Engineer: The target is a BrnT family toxin from Pyrodictiaceae, possibly just one domain of it, and the binder is a nanobody.

Target sequence: MAACWYSLRVSRHARERMEERRVSLDEVLEALENPVQLVYDEEKDVYLALGVNDVAVVYAARGRVVEIVTVMRRGEYEALVGRLRGRRYRVVY

Starting nanobody: DVQLQASGGGSVQAGGSLRLSCVASQNISDFFIIGWYRQVPGSQRERVALILDKIIKYAGSVEGRFTISRDNAKNSIYLQMNNLKPEDSAVYYCRARGRNIYWGQGTQVTVSS

Here is the predicted structure of the unmutated complex.
């Protein structure tokens, strides 16, 4: 069946952030494969995956598409998750 | 509940080949990352190969000798292992990442000199 597999897409915003932060695709894949923390933001329907390399990846999983929405460093991630504590979110791991 | 069943391990002399298979209890197309790991006693599991979309990655020690593939019709993930070396001896596990992380039971590969 053609088009049955998940596809990976990187949004324009995420590409810009990866260039700005010197984040490689390998670092994104590591965070997706082996997150040390995975948070689900129920309000925006996105996941925040923190990898071991101080890279956090925000992604959406809709249909058969995983879309990288943005990337950030650990400090930015921790600040964001701190703000989510007053909202609907779930720590998956 | 997702189950992954790995098979195809065995004993082989150095230079030989083996093909590992992993059958999932649900469509493997429902996972966005699939791969193979291996573990020798006393060590951490190490990644051998992974597929995400069009991206395929291998551990440096197996690149050029191992090939990961998938077959949606058979709901299976494969690892073709050629030119096997004694240092490839390990328990091999398939792994899938979807909403959660799922591990198969291991299959033993033993490569003798």
């Amino acid at each position: 069946m053609a088009a049955c597999w998940y596809s990976l897409r990187v949004s324009r915003h995420a590409r810009e952030r990866m260039e700005e932060r010197r984040v490689s695709l390998d670092e994104v894949l590591e965070a997706l494969e082996n997150p040390v923390q995975l948070v689900y933001d129920e309000e925006k329907d996105v996941y925040l995956a923190l990898g071991v390399n101080d890279v956090a990846v925000v992604y959406a999983a809709r249909g058969r598409v995983v879309e990288i929405v943005t990337v950030m460093r650990r400090g930015e991630y921790e600040a964001l998750v701190g703000r989510l504590r007053g909202r609907r979110y779930r720590v998956v791991y | 509940d997702v189950q992954l069943q790995a098979s195809g391990g065995g004993s082989v002399q150095a230079g030989g080949s083996l093909r590992l298979s992993c059958v999932a209890s649900q469509n493997i197309s429902d996972f966005f990352i699939i791969g193979w790991y291996r573990q020798v006693p006393g060590s951490q599991r190490e990644r051998v190969a992974l597929i995400l979309d069009k991206i395929i990655k291998y551990a440096g020690s197996v690149e050029g000798r191992f090939t990961i593939s998938r077959d949606n019709a058979k709901n299976s993930i494969y690892l073709q292992m050629n030119n096997l070396k004694p240092e490839d001896s390990a328990v091999y596990y398939c792994r899938a990442r979807g909403r959660n992380i799922y591990w198969g039971q291991g299959t033993q590969v033993t490569v003798s000199s």

Where is the site?

Analyst: It spans the target's N-terminal stretch around Trp5 and Leu8, a helical face from Leu25 to Glu33, and nearby residues including Tyr59, Arg64, Val66 and Tyr93. Numbering is sequential along each chain, with no antibody scheme. All structures and binding effects here are inferred by computation, not observed. Each candidate is compared with the reference, the best design so far.

Engineer: Changes are always in the binder. Suppose I claim that p.Leu52Phe + p.Asp53Asn, in CDR2, improves on the starting design. Do you agree?

Analyst: I disagree; predicted binding is far worse. In the reference, Leu52 rests against target Leu8, while Asp53 touches target Ser7 and hydrogen-bonds to the Leu8 backbone. The candidate has no reliable modelled placement, so its contacts are unknown. Asparagine removes a charge that may strengthen that bond, but the two changes cannot be judged separately here.

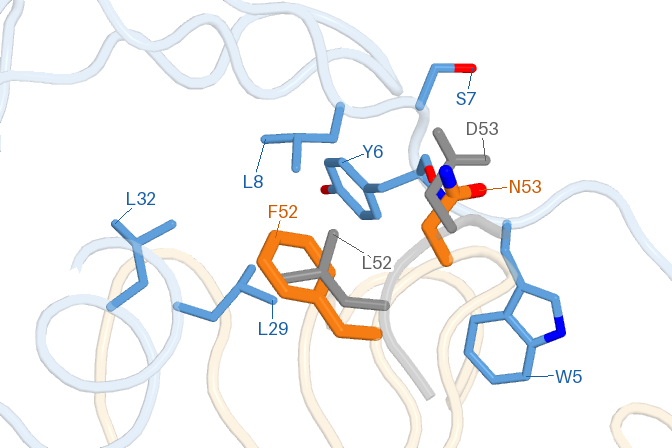
The p.Leu52Phe + p.Asp53Asn changes near target Ser7, Leu8 and Leu32, with old side chains gray, new ones orange and target residues blue. Each close-up shows one of several predicted models, with close polar atoms joined by dashes; some don't hold up in repeat predictions, and the text doesn't count them.

Engineer: For p.Arg97Tyr, in CDR3, what is the direction of any change in binding?

Analyst: Steeply downward, as predicted. Arg97 hydrogen-bonds to the target's Leu32 backbone and Tyr59, whereas the tyrosine candidate finds no dependable pose. A rigid ring probably cannot replace arginine's long reach and multiple hydrogen-bond donors.

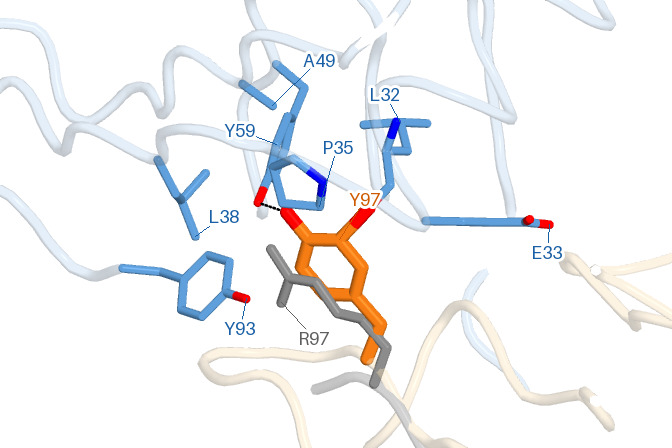
The p.Arg97Tyr change beside target Leu32, Tyr59 and Tyr93.

Engineer: Is the binder worse after p.Ser29Lys + p.Ile101Pro?

Analyst: Yes, it is predicted to bind worse. In CDR1, Ser29 touches target Cys4 and Trp5 and makes a backbone hydrogen bond to Arg64. Lysine keeps the latter two but loses Cys4. In CDR3, proline meets target Tyr93 just as isoleucine does. A positive charge near Arg64 or a stiffer CDR3 could be responsible.

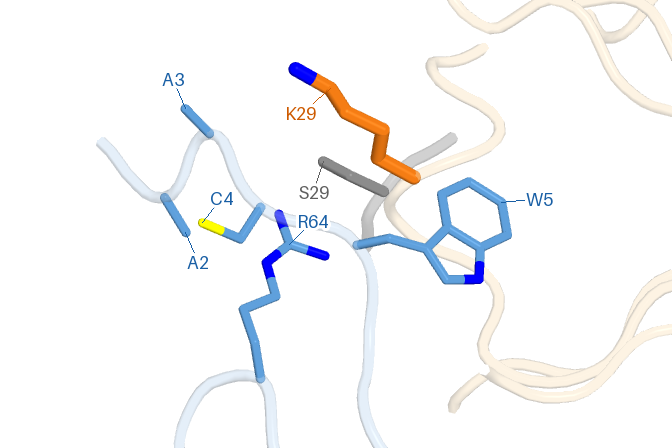
The p.Ser29Lys change near target Cys4, Trp5 and Arg64.

Engineer: Which way does affinity move with p.Ile101Met?

Analyst: Predicted affinity goes up. Methionine keeps isoleucine's contact with target Tyr93 and also reaches Pro35. Its flexible, unbranched chain plausibly settles better against those rings. This candidate becomes the reference.

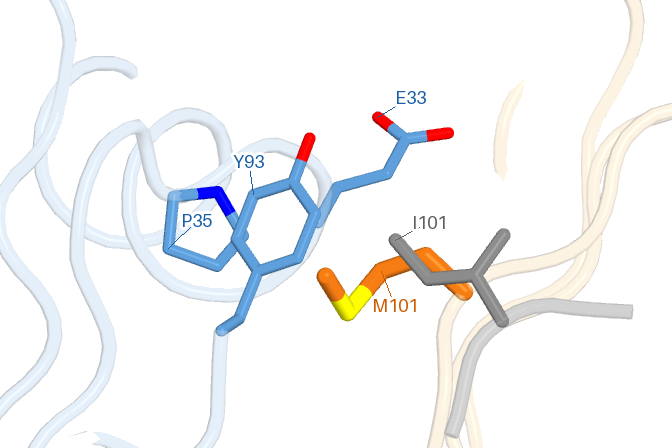
The p.Ile101Met change beside target Pro35 and Tyr93.

Engineer: My claim is that p.Ser29Asp + p.Arg97Lys beats that reference. Agree or disagree?

Analyst: Disagree; modelled binding is worse. Asp29 keeps target Cys4 and the backbone bond to Arg64 but leaves Trp5. Lys97 only grazes target Leu32 and Tyr59, without arginine's hydrogen bonds, suggesting that positive charge alone is insufficient. Binder Met101 also loses target Pro35, despite gains elsewhere along the helix. Either change could carry the cost.

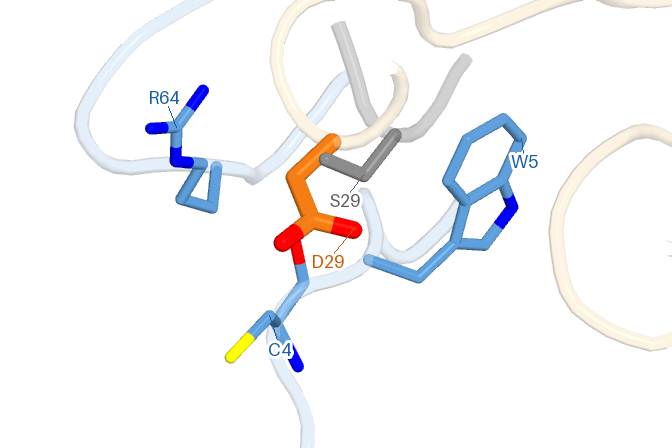
The p.Ser29Asp change near target Cys4, Trp5 and Arg64.

Engineer: What direction does binding take with p.Ile28Val + p.Ser29Met?

Analyst: Upward: predicted binding improves. Valine lies against target Trp5, as isoleucine does. Met29 retains serine's contacts and adds target Ala3, so a longer nonpolar side chain may cover this stretch better, though the credit belongs to the pair. Both changes join Met101 in the reference.

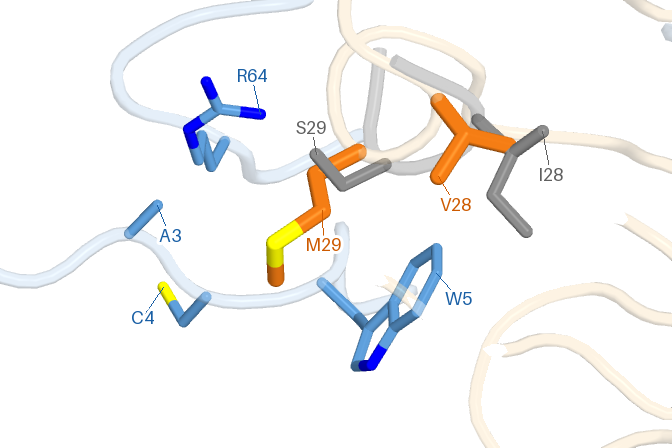
The p.Ile28Val + p.Ser29Met changes beside target Ala3, Cys4 and Trp5.

Engineer: Does p.Phe32Tyr, in CDR1, make a worse binder?

Analyst: Yes, far worse in the prediction. Phe32 nestles among target Tyr6, Tyr59 and Val66. Tyrosine keeps these, adds Ala61 and hydrogen-bonds to Tyr59. However, binder Arg97 loses its bond to the target's Leu32 backbone, and Met101 loses Pro35. Accommodating the hydroxyl may shift CDR3, outweighing even a new salt bridge from binder Arg95 to target Glu33.

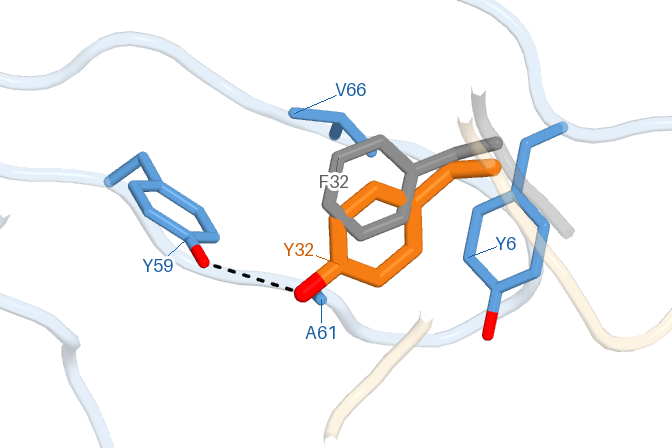
The p.Phe32Tyr change among target Tyr6, Tyr59, Ala61 and Val66.

Engineer: Where does affinity go with p.Met29Ser + p.Met101Ile?

Analyst: Down, by prediction. This restores both starting residues while keeping Val28. Ser29 holds target Trp5 and the backbone bond to Arg64 but gives up Ala3 and Cys4. Ile101 touches both target Pro35 and Tyr93 here, so reaching Pro35 is not unique to methionine. The result supports the methionines together, without dividing the credit.

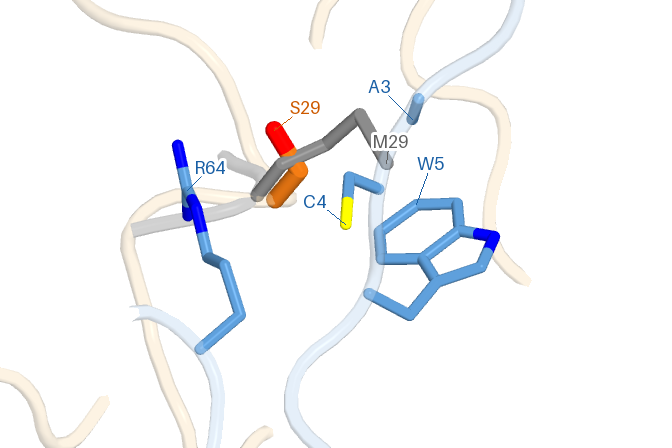
The p.Met29Ser change near target Ala3, Cys4 and Trp5.

Engineer: Take the claim that p.Leu52Lys gives a better binder. Does it hold?

Analyst: No; binding is expected to be far worse. Leucine's contact with target Leu8 gives way to a complex that cannot be modelled with confidence. Target Leu8, Leu29 and Leu32 form a hydrophobic patch, where burying lysine's charge would probably be costly.

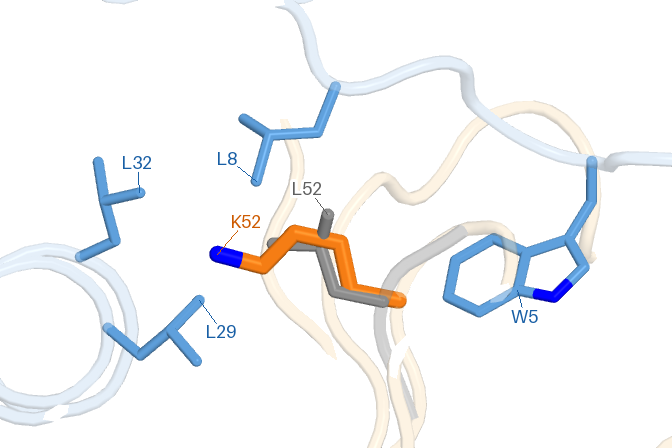
The p.Leu52Lys change near target Leu8, Leu29 and Leu32.

Engineer: How does binding shift with p.Val28Met + p.Phe31Ser?

Analyst: Downward: computed binding deteriorates. Position 28 still meets target Trp5, and position 31 only brushes Tyr6 either way. Yet binder Met29 loses Trp5, Asp30 loses its salt bridge to target Arg64, and Tyr37 no longer lies against target Glu33. Some hydrophobic contacts appear elsewhere, but the pair seems to rearrange CDR1 unfavorably.

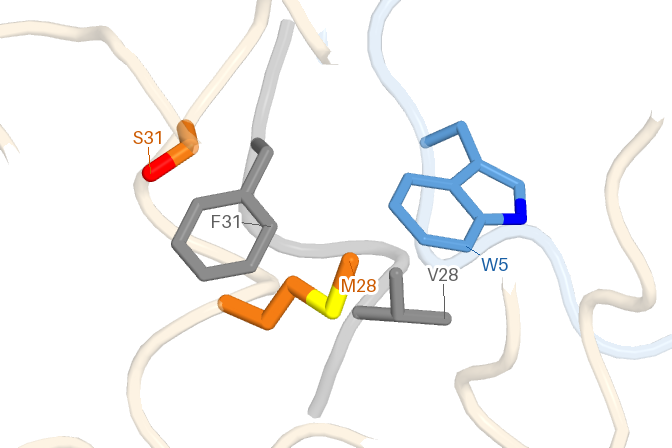
The p.Val28Met + p.Phe31Ser changes near target Trp5.

Engineer: Is p.Phe31Ile on its own worse than the reference?

Analyst: Yes, its predicted binding is far worse. Phenylalanine skims target Tyr6, and isoleucine skims Trp5 and Tyr6. The larger differences are next door: binder Val28 and Met29 leave Trp5, and the Asp30 salt bridge to target Arg64 breaks, although Ile34 and Asn72 gain contacts with Trp5. I infer that Phe31 supports the loop's shape while scarcely meeting the target itself.

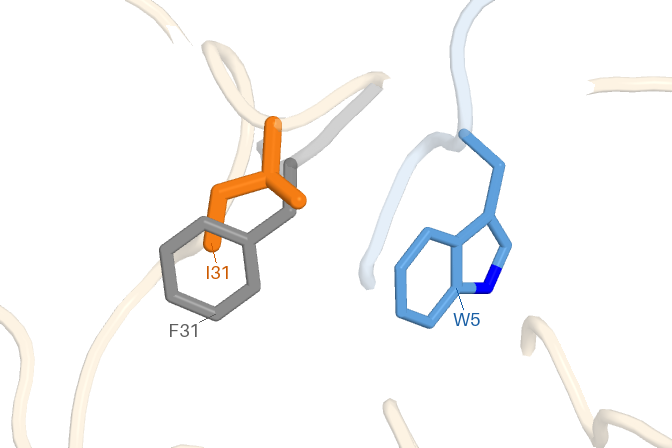
The p.Phe31Ile change near target Trp5.

Engineer: Which direction does affinity take with p.Leu52Pro?

Analyst: Sharply downward, in the prediction. No trustworthy pose emerges to compare with leucine's contact on target Leu8. Proline is nonpolar, but it is short, restricts the backbone and lacks an amide hydrogen, so it may both underfill the patch and distort CDR2.

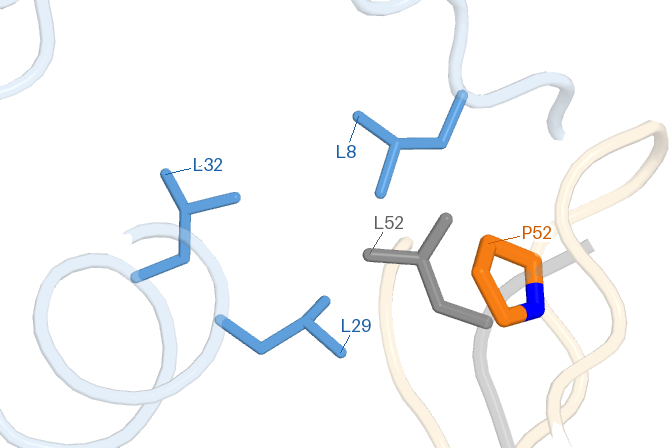
The p.Leu52Pro change near target Leu8, Leu29 and Leu32.

Engineer: I propose that p.Phe31Leu + p.Phe32Leu binds better. Do you agree?

Analyst: I disagree; it is predicted to bind far worse. The reference has Phe31 at the edge of target Tyr6 and Phe32 against Tyr6, Tyr59 and Val66, while this candidate's placement is unresolved. Leucines preserve hydrophobicity but lack broad, flat rings, so loop support, pocket filling or both may suffer.

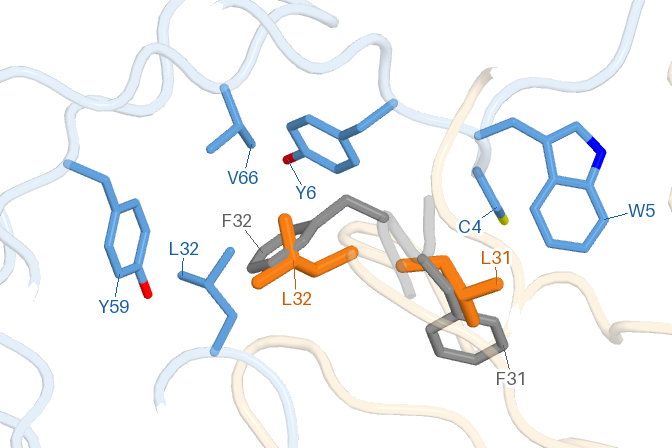
The p.Phe31Leu + p.Phe32Leu changes near target Tyr6, Tyr59 and Val66.

Engineer: For p.Ile34Val + p.Leu52Phe, which way does binding go?

Analyst: Upward: modelled binding improves. Ile34 only grazes target Trp5, and valine has no lasting target contact. Phe52 extends leucine's contact with target Leu8 to Leu29, Leu32 and Val66, and binder Ile55 gains Leu29. Filling that hydrophobic patch is the likely benefit, though valine may contribute. Both changes enter the reference. Since Phe52 is accommodated here, suspicion for the earlier CDR2 result shifts toward p.Asp53Asn, although the surrounding sequence also differs.

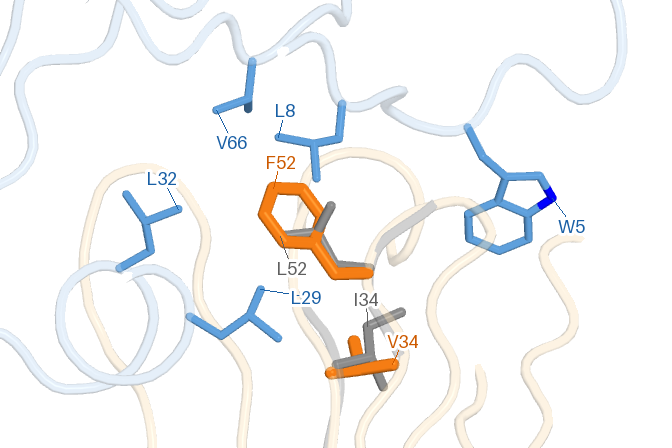
The p.Ile34Val + p.Leu52Phe changes near target Trp5, Leu8, Leu29, Leu32 and Val66.

Engineer: Is binding worse after p.Asn27Ile, in CDR1?

Analyst: Yes, far worse as computed. Neither residue keeps a steady hold on the target, so direct contacts do not explain it. Binder Val34 gains target Trp5 while Val28 loses it, and Ile55 and Arg95 lose close contact with target Leu29 and Glu33, respectively. Asparagine may help set the loop's conformation.

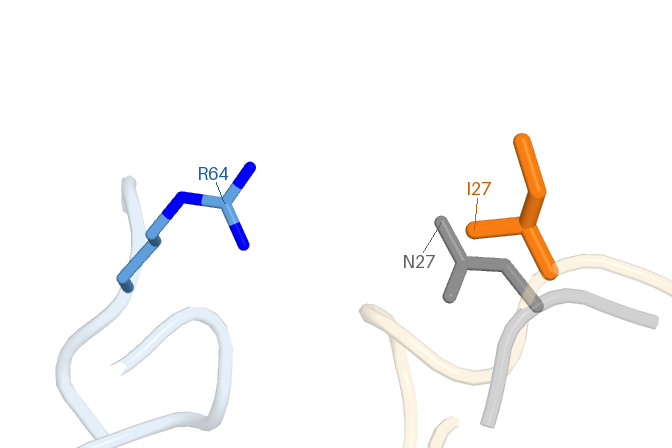
The p.Asn27Ile change, with target Arg64 shown.

Engineer: What happens to affinity with p.Arg95Tyr + p.Arg97Ala?

Analyst: Predicted affinity falls a long way, and the binding pose is uncertain. In the reference, Arg95 hydrogen-bonds to the target's Glu33 backbone and Asn34, and Arg97 to the Leu32 backbone and Tyr59. Backbone carbonyls at a helix end suit positively charged donors, and this candidate probably cannot rebuild that network. Arg95's own share is not isolated.

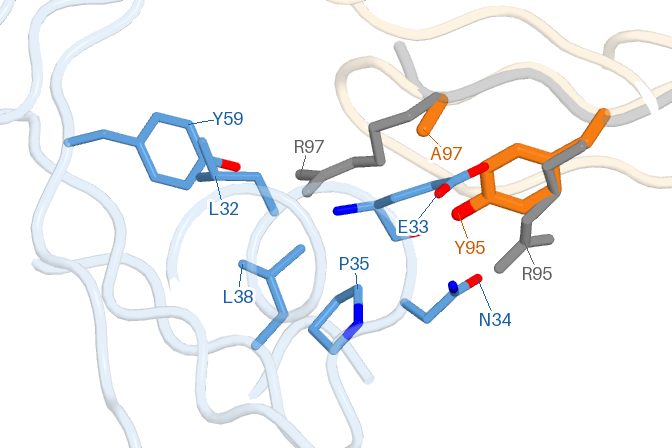
The p.Arg95Tyr + p.Arg97Ala variant laid onto the earlier design's pose, near target Leu32, Glu33, Asn34 and Tyr59.

Engineer: Would you accept the claim that p.Ile55Met, in CDR2, is an improvement?

Analyst: No; predicted binding is far worse. Both residues lie against target Leu25 and Leu29, so the contacts leave this unexplained. Isoleucine's branched, less flexible shape may fit the helix or steady CDR2 better.

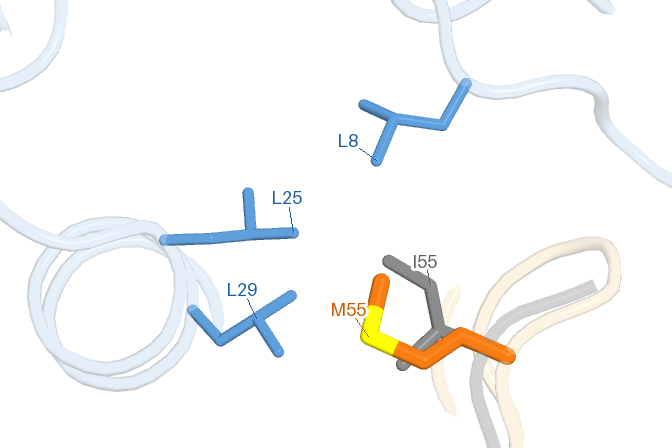
The p.Ile55Met change beside target Leu25 and Leu29.

Engineer: Which design is best overall?

Analyst: The one carrying p.Ile28Val + p.Ser29Met + p.Ile34Val + p.Leu52Phe + p.Ile101Met. It is predicted to bind far better than the start, with a confidently modelled interface.

Final nanobody: DVQLQASGGGSVQAGGSLRLSCVASQNVMDFFIVGWYRQVPGSQRERVALIFDKIIKYAGSVEGRFTISRDNAKNSIYLQMNNLKPEDSAVYYCRARGRNMYWGQGTQVTVSS

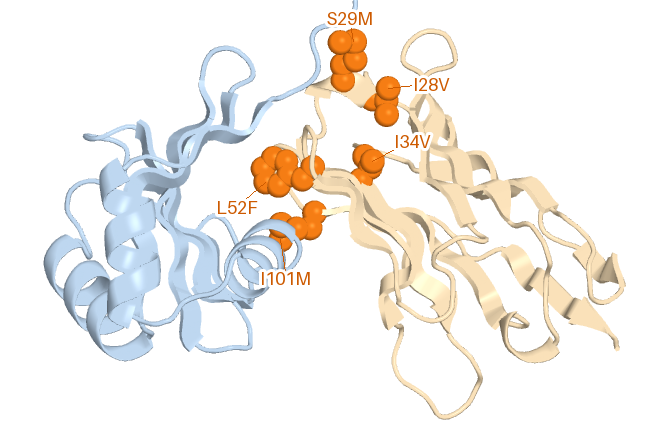
The whole final complex, with the target pale blue, the binder pale orange and side chains that differ from the start as orange spheres.

Engineer: So what does this target want from a binder?

Analyst: The predictions favor well-fitted nonpolar side chains: Phe52 on the target's leucine patch, Phe32 among target Tyr6, Tyr59 and Val66, and Ile55 against target Leu25 and Leu29. They also favor Val28 with Met29 around target Trp5, and Met101 beside target Pro35 and Tyr93.

The favored polar anchors are binder Arg95 and Arg97 at the helix end, and Asp53 at the target's Leu8 backbone. Salt bridges link binder Asp30 to target Arg64, Arg47 to Glu30 and Glu33, and Lys57 to Asp26, though these binder residues are never varied. Binder Asn27 and Phe31 appear worth keeping for loop shape.

The predictions disfavor lysine or proline at binder position 52, a hydroxyl on the ring at 32, methionine at 55 and replacement of Arg97. Charged residues at 29 also fare worse, though only in paired changes. A conservative swap or an extra hydrogen bond appears useful only if the rest of the interface stays seated.